# Side-chain swaps in a minibinder against a HicB antitoxin

The target is a HicB family antitoxin from a type II toxin-antitoxin system of Bacteroidota.

Target sequence: MEKIKVIVEKTGTGYSAYNNSYPGVVSAARSWDELKRQYDEAIELHFEGMAEEGENIPENYKLEFVLDLEQFFDFYDIFNVSALAGRIGMNPTQLHQYKDGHKQPSEKTSLKILNGIHTLAEDLLSVR

Starting binder sequence: MKKSPRIVRLLTQIYHISKRYLDFAASGDDDPEDVEAFARAFERLIESLKKEFKEGDSEIDDEVLEAIESLMELFERLQ

A model of the two together, with the target as the first chain:
């Protein structure tokens, strides 16, 4: 089974996705789940086109959607990464490695970070 | 001139993302930050087209030019 890493960039309230091996295959959506559904459609169209031309396509593959944390922290540049790691229950050294681009998170880790930030935002909304 | 298969696949992707953008716009949801995600996707498609014409021996035909102009028009609306 071939694993295809799909790189997810967070924008304002939305996401965009791409993959370096299939650069013309992109999607954009408001939510992570919709982003995945749209990317599945886009890559199926791409593979159909390849198959029509007799090009080899993966028989079995799995898409893994990973957050580009270097891009993320450039976009949300107000975070102290070590303090954020503590707030979301993550090792600070590990989060710095993602920020610096030295390591790529798994999809599970990407969602953990996003969920942790979402929880922090909910806490902040209670401040009056 | 016959388009290469790689260019045909990019045109299909342009159609796909443009359809998603038009569905989004038709929903009446005017959040400007959501629009940025489509701008990022459009930029990557434009870059992929530039690469295919730079590396290929193909000329831009009327159909490809029309697709590029439509994508650029949508992108300008997002600015």

All structures and binding outcomes here are computational predictions, and none has been measured.

## Step 1: Gln13→Leu

The Gln13→Leu variant is predicted to bind far more weakly than the starting design, our first baseline. Gln13, on the binder's first helix, lies against target Gly24, Val25 and Ala42 and hydrogen-bonds to the Ala42 backbone. Leucine cannot make that bond, which may matter in this design, but the variant has no reliable bound model to inspect. Gln13 stays.

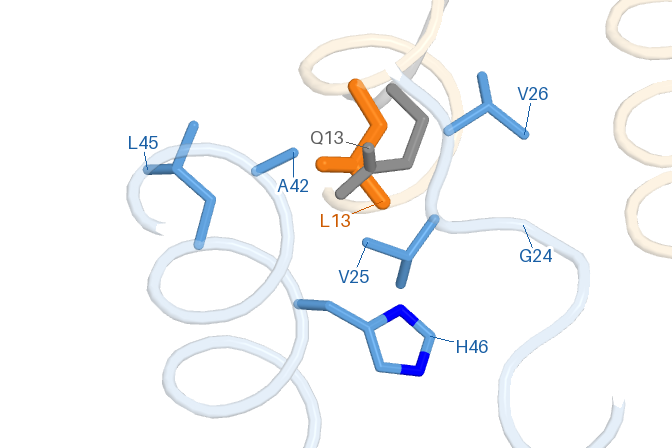
Gln13→Leu, with the old side chain in gray, the new one in orange, and target residues including Gly24, Val25 and Ala42 in blue. In every panel, a dashed line is a polar contact in that particular model; the description keeps to bonds found in a majority of the models.

## Step 2: Glu36→Ala

With Glu36→Ala, the binder is expected to associate more readily than the baseline. Glu36, on the second helix, rests against target Thr11, whereas alanine only grazes Thr11 and Gly12. One turn along, binder Arg40 gains a contact with target Ser16. Trimming the long acidic side chain may free that arginine to settle against the target's strand. The swap enters the baseline.

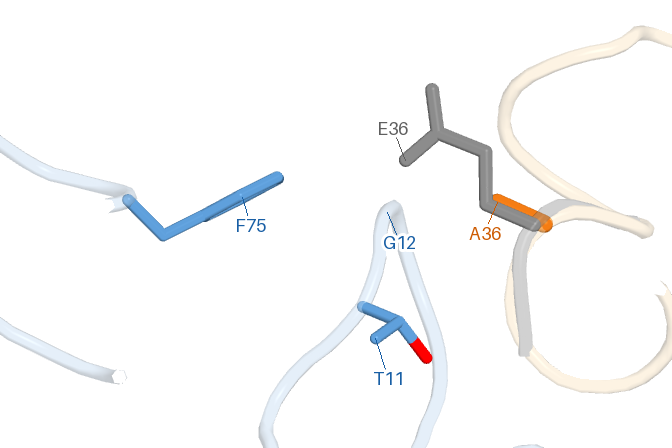
Glu36→Ala beside target Thr11 and Gly12.

## Step 3: Phe24→Leu and Arg40→Trp

Upon Phe24→Leu and Arg40→Trp, the complex is predicted to form far less readily. In the baseline, binder Phe24 leans on target Arg30, while binder Arg40 forms a salt bridge with target Glu9 and touches Thr11 and Ser16. The variant cannot be placed with confidence. Losing either the aromatic face at 24 or the charge at 40 could be responsible, and neither swap is kept.

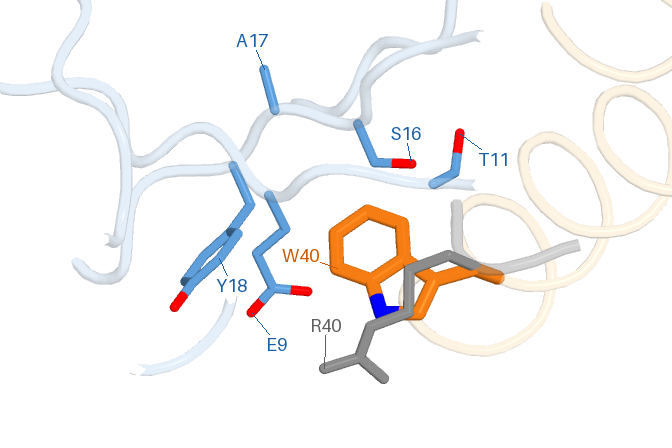
Arg40→Trp near target Glu9, Thr11 and Ser16.

## Step 4: Pro5→Lys and Ser48→Tyr

All told, the variant with Pro5→Lys and Ser48→Tyr is computed to bind far more weakly. Binder Pro5 meets target Glu53, and binder Ser48 brushes target Pro23 and Gly24. No dependable pose emerges for the variant, so contacts cannot show which swap does the damage. The baseline stands.

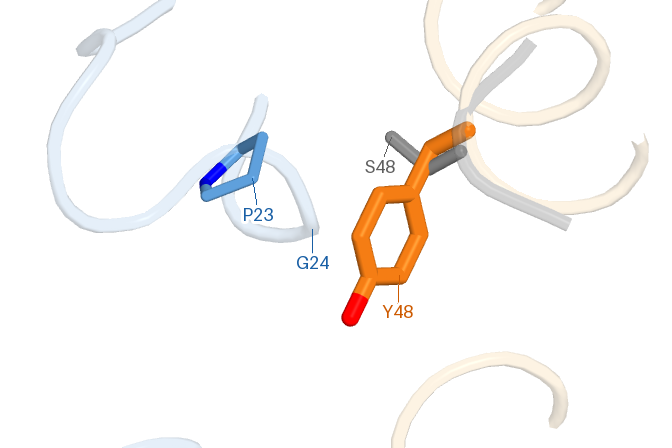
Ser48→Tyr beside target Pro23 and Gly24.

## Step 5: Arg9→Glu and Phe24→Tyr

Carrying Arg9→Glu and Phe24→Tyr, the binder is predicted to associate far less readily. Binder Arg9 runs along target His46, Gly49 and Met50 and pairs with Glu55. Glutamate would turn that attraction into repulsion, while tyrosine adds a hydroxyl near target Arg30. The charge reversal is the likelier cause, though the swaps are not separated and the bound arrangement is uncertain. Both are dropped.

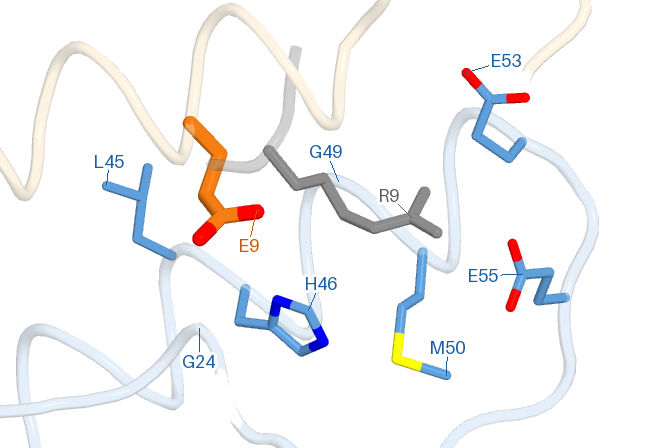
Arg9→Glu among target His46, Gly49, Met50 and Glu55.

## Step 6: Arg20→His and Phe24→Gly

After Arg20→His and Phe24→Gly, the modelled complex forms far less readily. In this baseline, binder Arg20 touches target Gln38 and makes a salt bridge with Glu41. Histidine is shorter and mostly neutral. Glycine removes the ring that meets target Arg30 and tends to loosen helices. No trustworthy pose is available to distinguish these effects, and the baseline is unchanged.

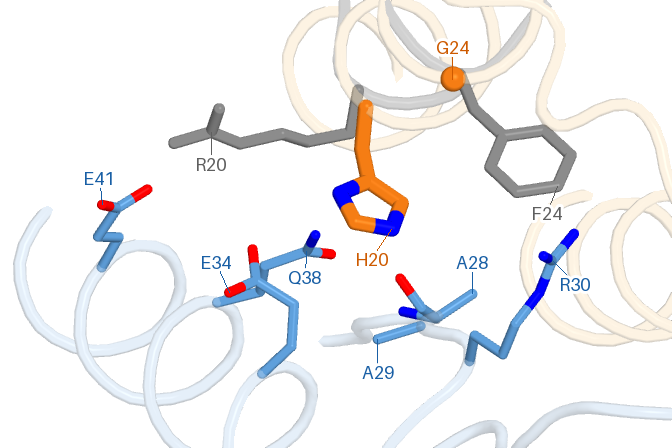
Arg20→His and Phe24→Gly laid onto the earlier design's pose, near target Arg30, Gln38 and Glu41.

## Step 7: Phe38→Val and Ser48→Arg

The variant with Phe38→Val and Ser48→Arg is expected to bind far more weakly. Binder Phe38 sits against target Ala28, which the smaller valine might not reach. Arginine at 48 would bring a charge to target Pro23 and Gly24, neither of which offers a countercharge. Both explanations are inferences, since the variant finds no convincing placement. Neither swap is retained.

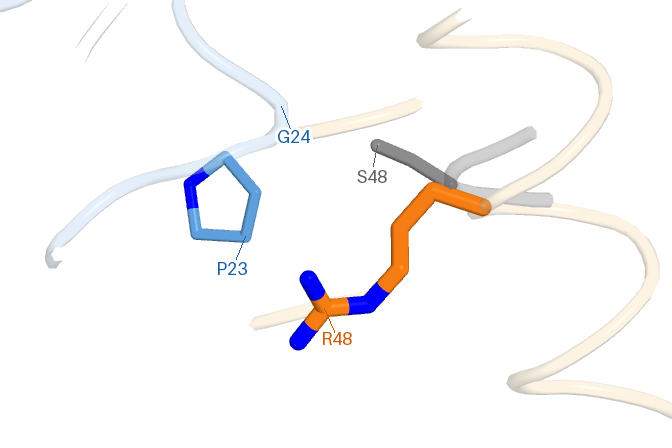
Ser48→Arg laid onto the earlier design's pose, beside target Pro23 and Gly24.

## Step 8: Gln13→Leu and Arg20→His

With Gln13→Leu and Arg20→His together, predicted association is far poorer than the baseline's. Both binder positions hold the same target helix, Gln13 through its hydrogen bond to the Ala42 backbone and Arg20 through its salt bridge to Glu41. This baseline may be unable to spare those polar links, although no reliable complex shows what replaces them. The pair is set aside.

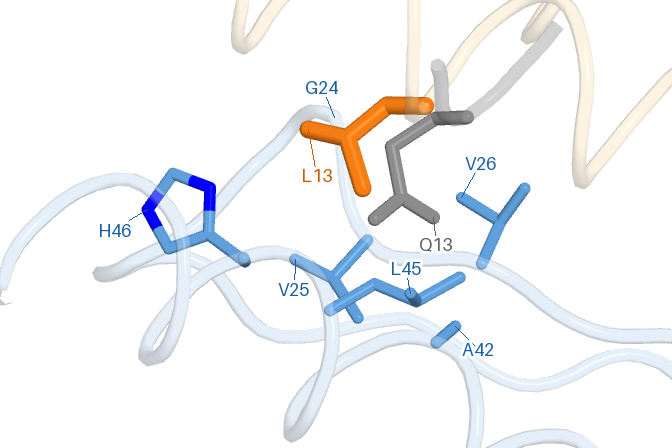
Gln13→Leu near target Val25, Ala42 and Leu45.

## Step 9: Ala41→Val and Arg44→Lys

Upon Ala41→Val and Arg44→Lys, the complex is computed to form far less readily. Binder Ala41 fits against target Val26, and binder Arg44 pairs with target Glu9 while lying across Tyr18 and Val26. Valine may crowd a tight spot, and lysine keeps the charge but lacks arginine's flat guanidinium group. With the variant's pose unresolved, either could be at fault. Both are discarded.

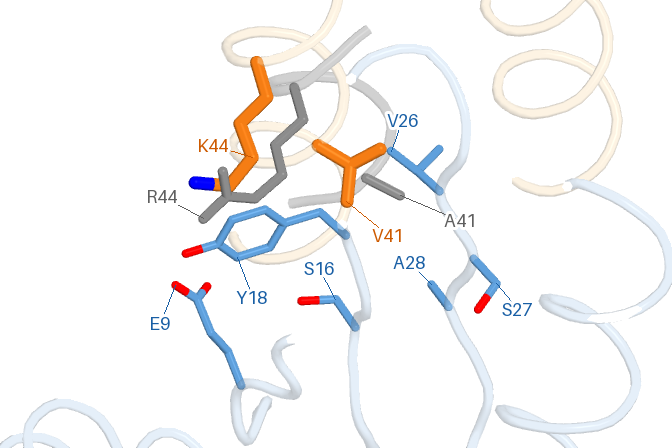
Ala41→Val and Arg44→Lys facing target Glu9, Tyr18 and Val26.

## Step 10: Pro5→Lys and Phe38→Glu

Overall, the variant with Pro5→Lys and Phe38→Glu is predicted to bind far more weakly. It yields no credible bound structure. Glutamate puts a charge where the binder's hydrophobic ring meets target Ala28, which is probably costly. Lysine might seem suited to target Glu53, but it replaces a proline that may help start the binder's first helix. The baseline keeps both original residues.

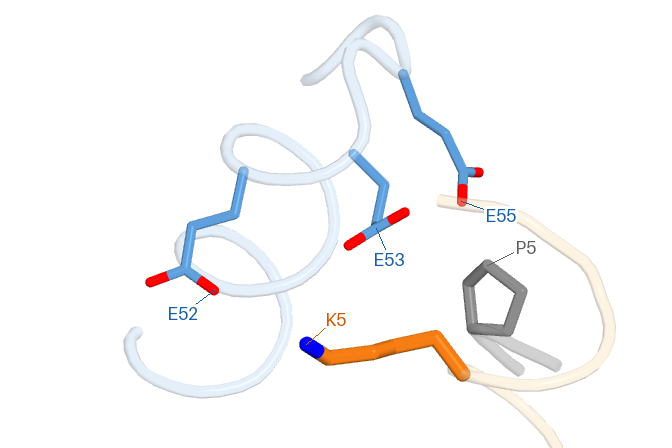
Pro5→Lys near target Glu52, Glu53 and Glu55.

## Step 11: Thr12→Arg and Ala37→Pro

The binder bearing Thr12→Arg and Ala37→Pro is expected to associate more readily. Arg12 preserves threonine's contact with target Leu45 and adds a salt bridge to Glu52. Binder Ala37 touches target Gly14 and Tyr15, whereas proline meets Thr11 and Gly14. Elsewhere, the salt bridge from binder Asp29 to target Arg30 disappears.

The new charge pair and the fit of proline's compact ring are both plausible contributors. The two swaps join the baseline together.

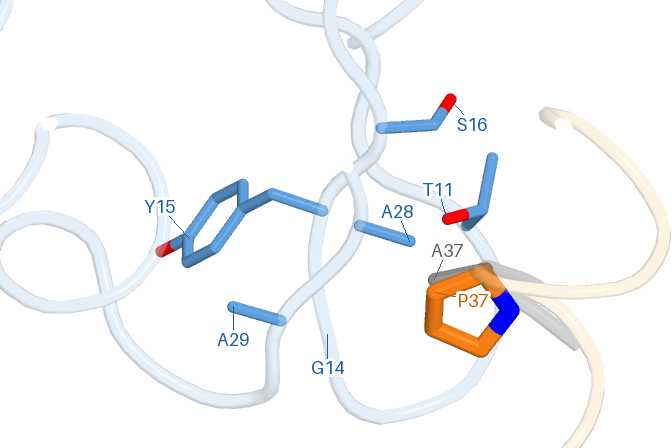
Ala37→Pro against target Thr11, Gly14 and Tyr15.

## Step 12: Ser48→Ile

After Ser48→Ile, the modelled complex forms about as readily as before. Isoleucine turns serine's glancing approach into a firm contact with target Pro23, and binder Asp29 recovers its salt bridge to target Arg30. These added contacts bring no clear predicted benefit, so the baseline keeps serine.

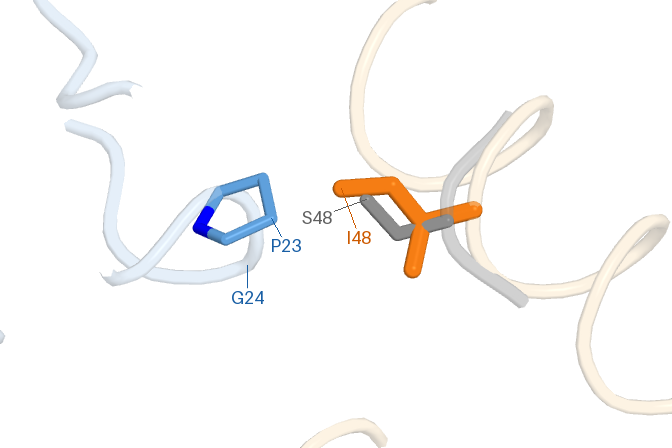
Ser48→Ile next to target Pro23 and Gly24.

## Step 13: Ser27→Glu and Ser48→Tyr

All told, the variant with Ser27→Glu and Ser48→Tyr is predicted to bind more strongly. Binder position 27 makes no lasting target contact with either side chain, but Tyr48 covers target Pro23 and Gly24, which serine hardly reaches. Binder Ile17 gains a contact with target Val26 as binder Leu45 loses one, and binder Phe24 and Asp29 both regain contact with target Arg30.

Aromatic rings lie well against proline and glycine, making tyrosine an appealing explanation. However, Glu27 could act indirectly, and the same tyrosine accompanies a large loss when paired with Pro5→Lys in step 4. Glu27 and Tyr48 both enter the baseline.

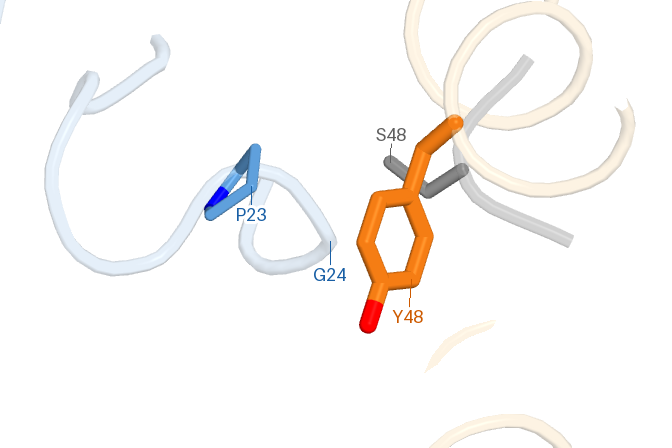
Ser48→Tyr with target Pro23 and Gly24.

## Step 14: Arg20→His and Ala41→Pro

With Arg20→His and Ala41→Pro, the binder is computed to associate less readily. Histidine keeps the hydrogen bond and packing that Arg20 now has with target Gln38. Proline retains the contact with target Val26 and adds Ser16. Farther away, binder Glu33 and Asp34 lose hydrogen bonds to target Thr13, and binder Asp29 parts from target Arg30. A proline in the middle of the second helix may displace its start and the preceding loop. The baseline holds.

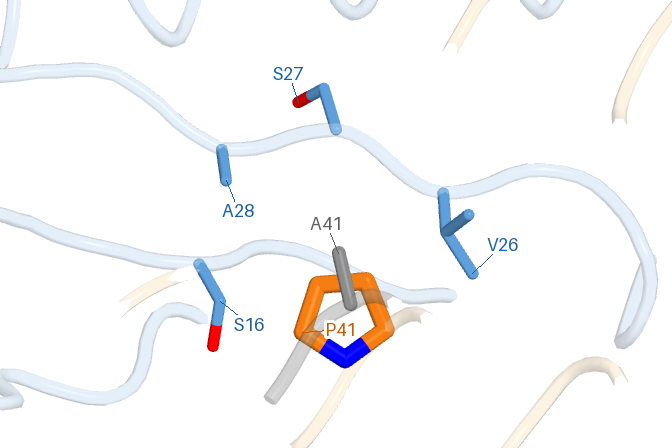
Ala41→Pro near target Ser16 and Val26.

## Step 15: His16→Val

Upon His16→Val, the complex is predicted to form less readily. Binder His16 hydrogen-bonds to target Glu41 and nestles against Ala42 and Leu45, whereas valine merely skims Leu45. Binder Arg12, Gln13 and Ile17 also lose packing, although binder Arg9 and Leu45 gain some. Valine appears too short for this site and offers no polar group, so histidine stays.

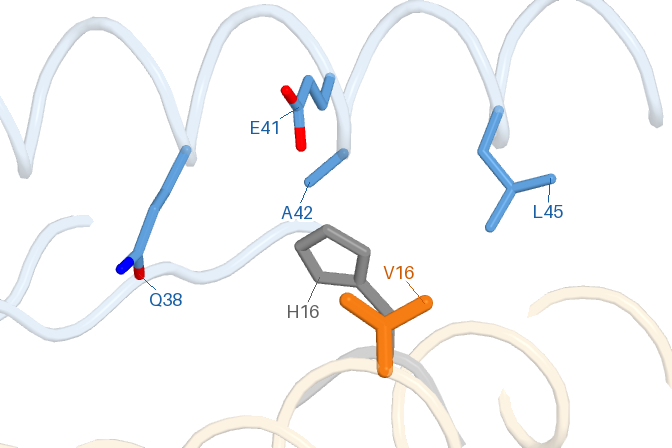
His16→Val opposite target Glu41, Ala42 and Leu45.

## Step 16: Gln13→Leu

On the current baseline, the Gln13→Leu variant is expected to bind about as strongly. Leucine gives up the hydrogen bond to target Ala42, keeps contact with Val25 and adds Gly24. Binder Arg9 trades its salt bridge with target Glu55 for contacts with His46 and Glu53, among other nearby shifts.

The same swap is very costly in step 1, which suggests that the intervening changes make the hydrogen bond dispensable. With no gain predicted, Gln13 remains.

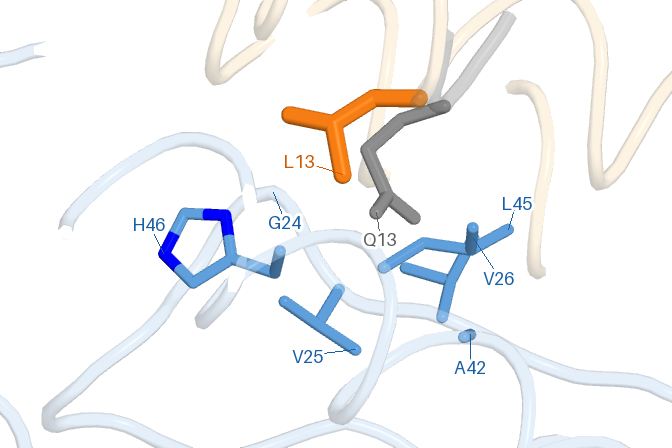
Gln13→Leu among target Gly24, Val25 and Ala42.

## Step 17: Arg20→His

With Arg20→His alone, the binder is predicted to associate about as readily as the baseline. Histidine still touches target Gln38, but its hydrogen bond goes to the backbone of target Ala28, and binder Arg9 picks up target His46. One polar link apparently substitutes for another. This points to Ala41→Pro, alone or in combination, as the liability in step 14, which shares this baseline. Arg20 is kept.

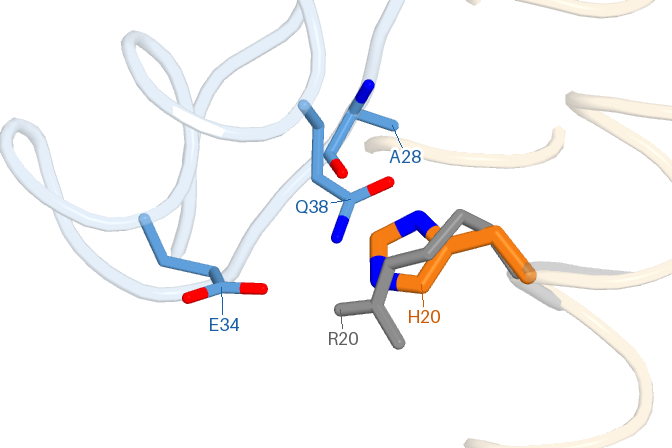
Arg20→His near target Ala28, Glu34 and Gln38.

## The resulting design

The best design comes from step 13 and carries Thr12→Arg, Ser27→Glu, Glu36→Ala, Ala37→Pro and Ser48→Tyr. It is predicted to bind far better than the start, with a confidently modelled interface.

Final binder sequence: MKKSPRIVRLLRQIYHISKRYLDFAAEGDDDPEDVAPFARAFERLIEYLKKEFKEGDSEIDDEVLEAIESLMELFERLQ

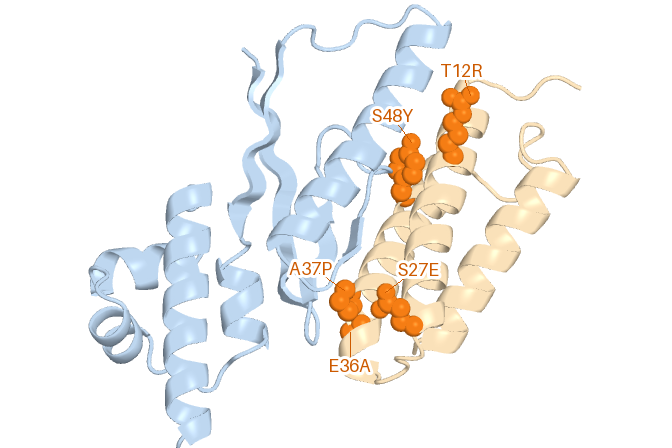
The whole final complex, with the target in pale blue, the binder in pale orange, and side chains that differ from the start as orange spheres.

## What this target wants from a binder

Along the binder's first helix, the predictions favor long, positive side chains at 9 and 12, facing target Glu55 and Glu52. Position 16 is best served by a residue that, like histidine, both hydrogen-bonds to target Glu41 and fills the space by Ala42 and Leu45. Positions 13 and 20 are more forgiving in the final design, which accepts either Leu13 or His20.

On the second helix, the favored pattern is compact residues at 36, 37 and 41 near the target's strands, arginines at 40 and 44 to pair with target Glu9, and aromatic rings at 38 and 48 against target Ala28 and Pro23. Around the turn between the helices, binder Phe24, Asp29 and Asp34 engage target Arg30, while binder Glu33 and Asp34 hydrogen-bond to target Thr13.

The predictions argue against valine at 16 and probably proline at 41. They also disfavor variants that reverse the charge at 9 or replace binder Pro5, Phe24, Phe38, Arg40 or Arg44, although that evidence comes only from paired swaps. Among the gains, only Glu36→Ala is tested alone, so the other retained swaps are best carried forward in their pairs.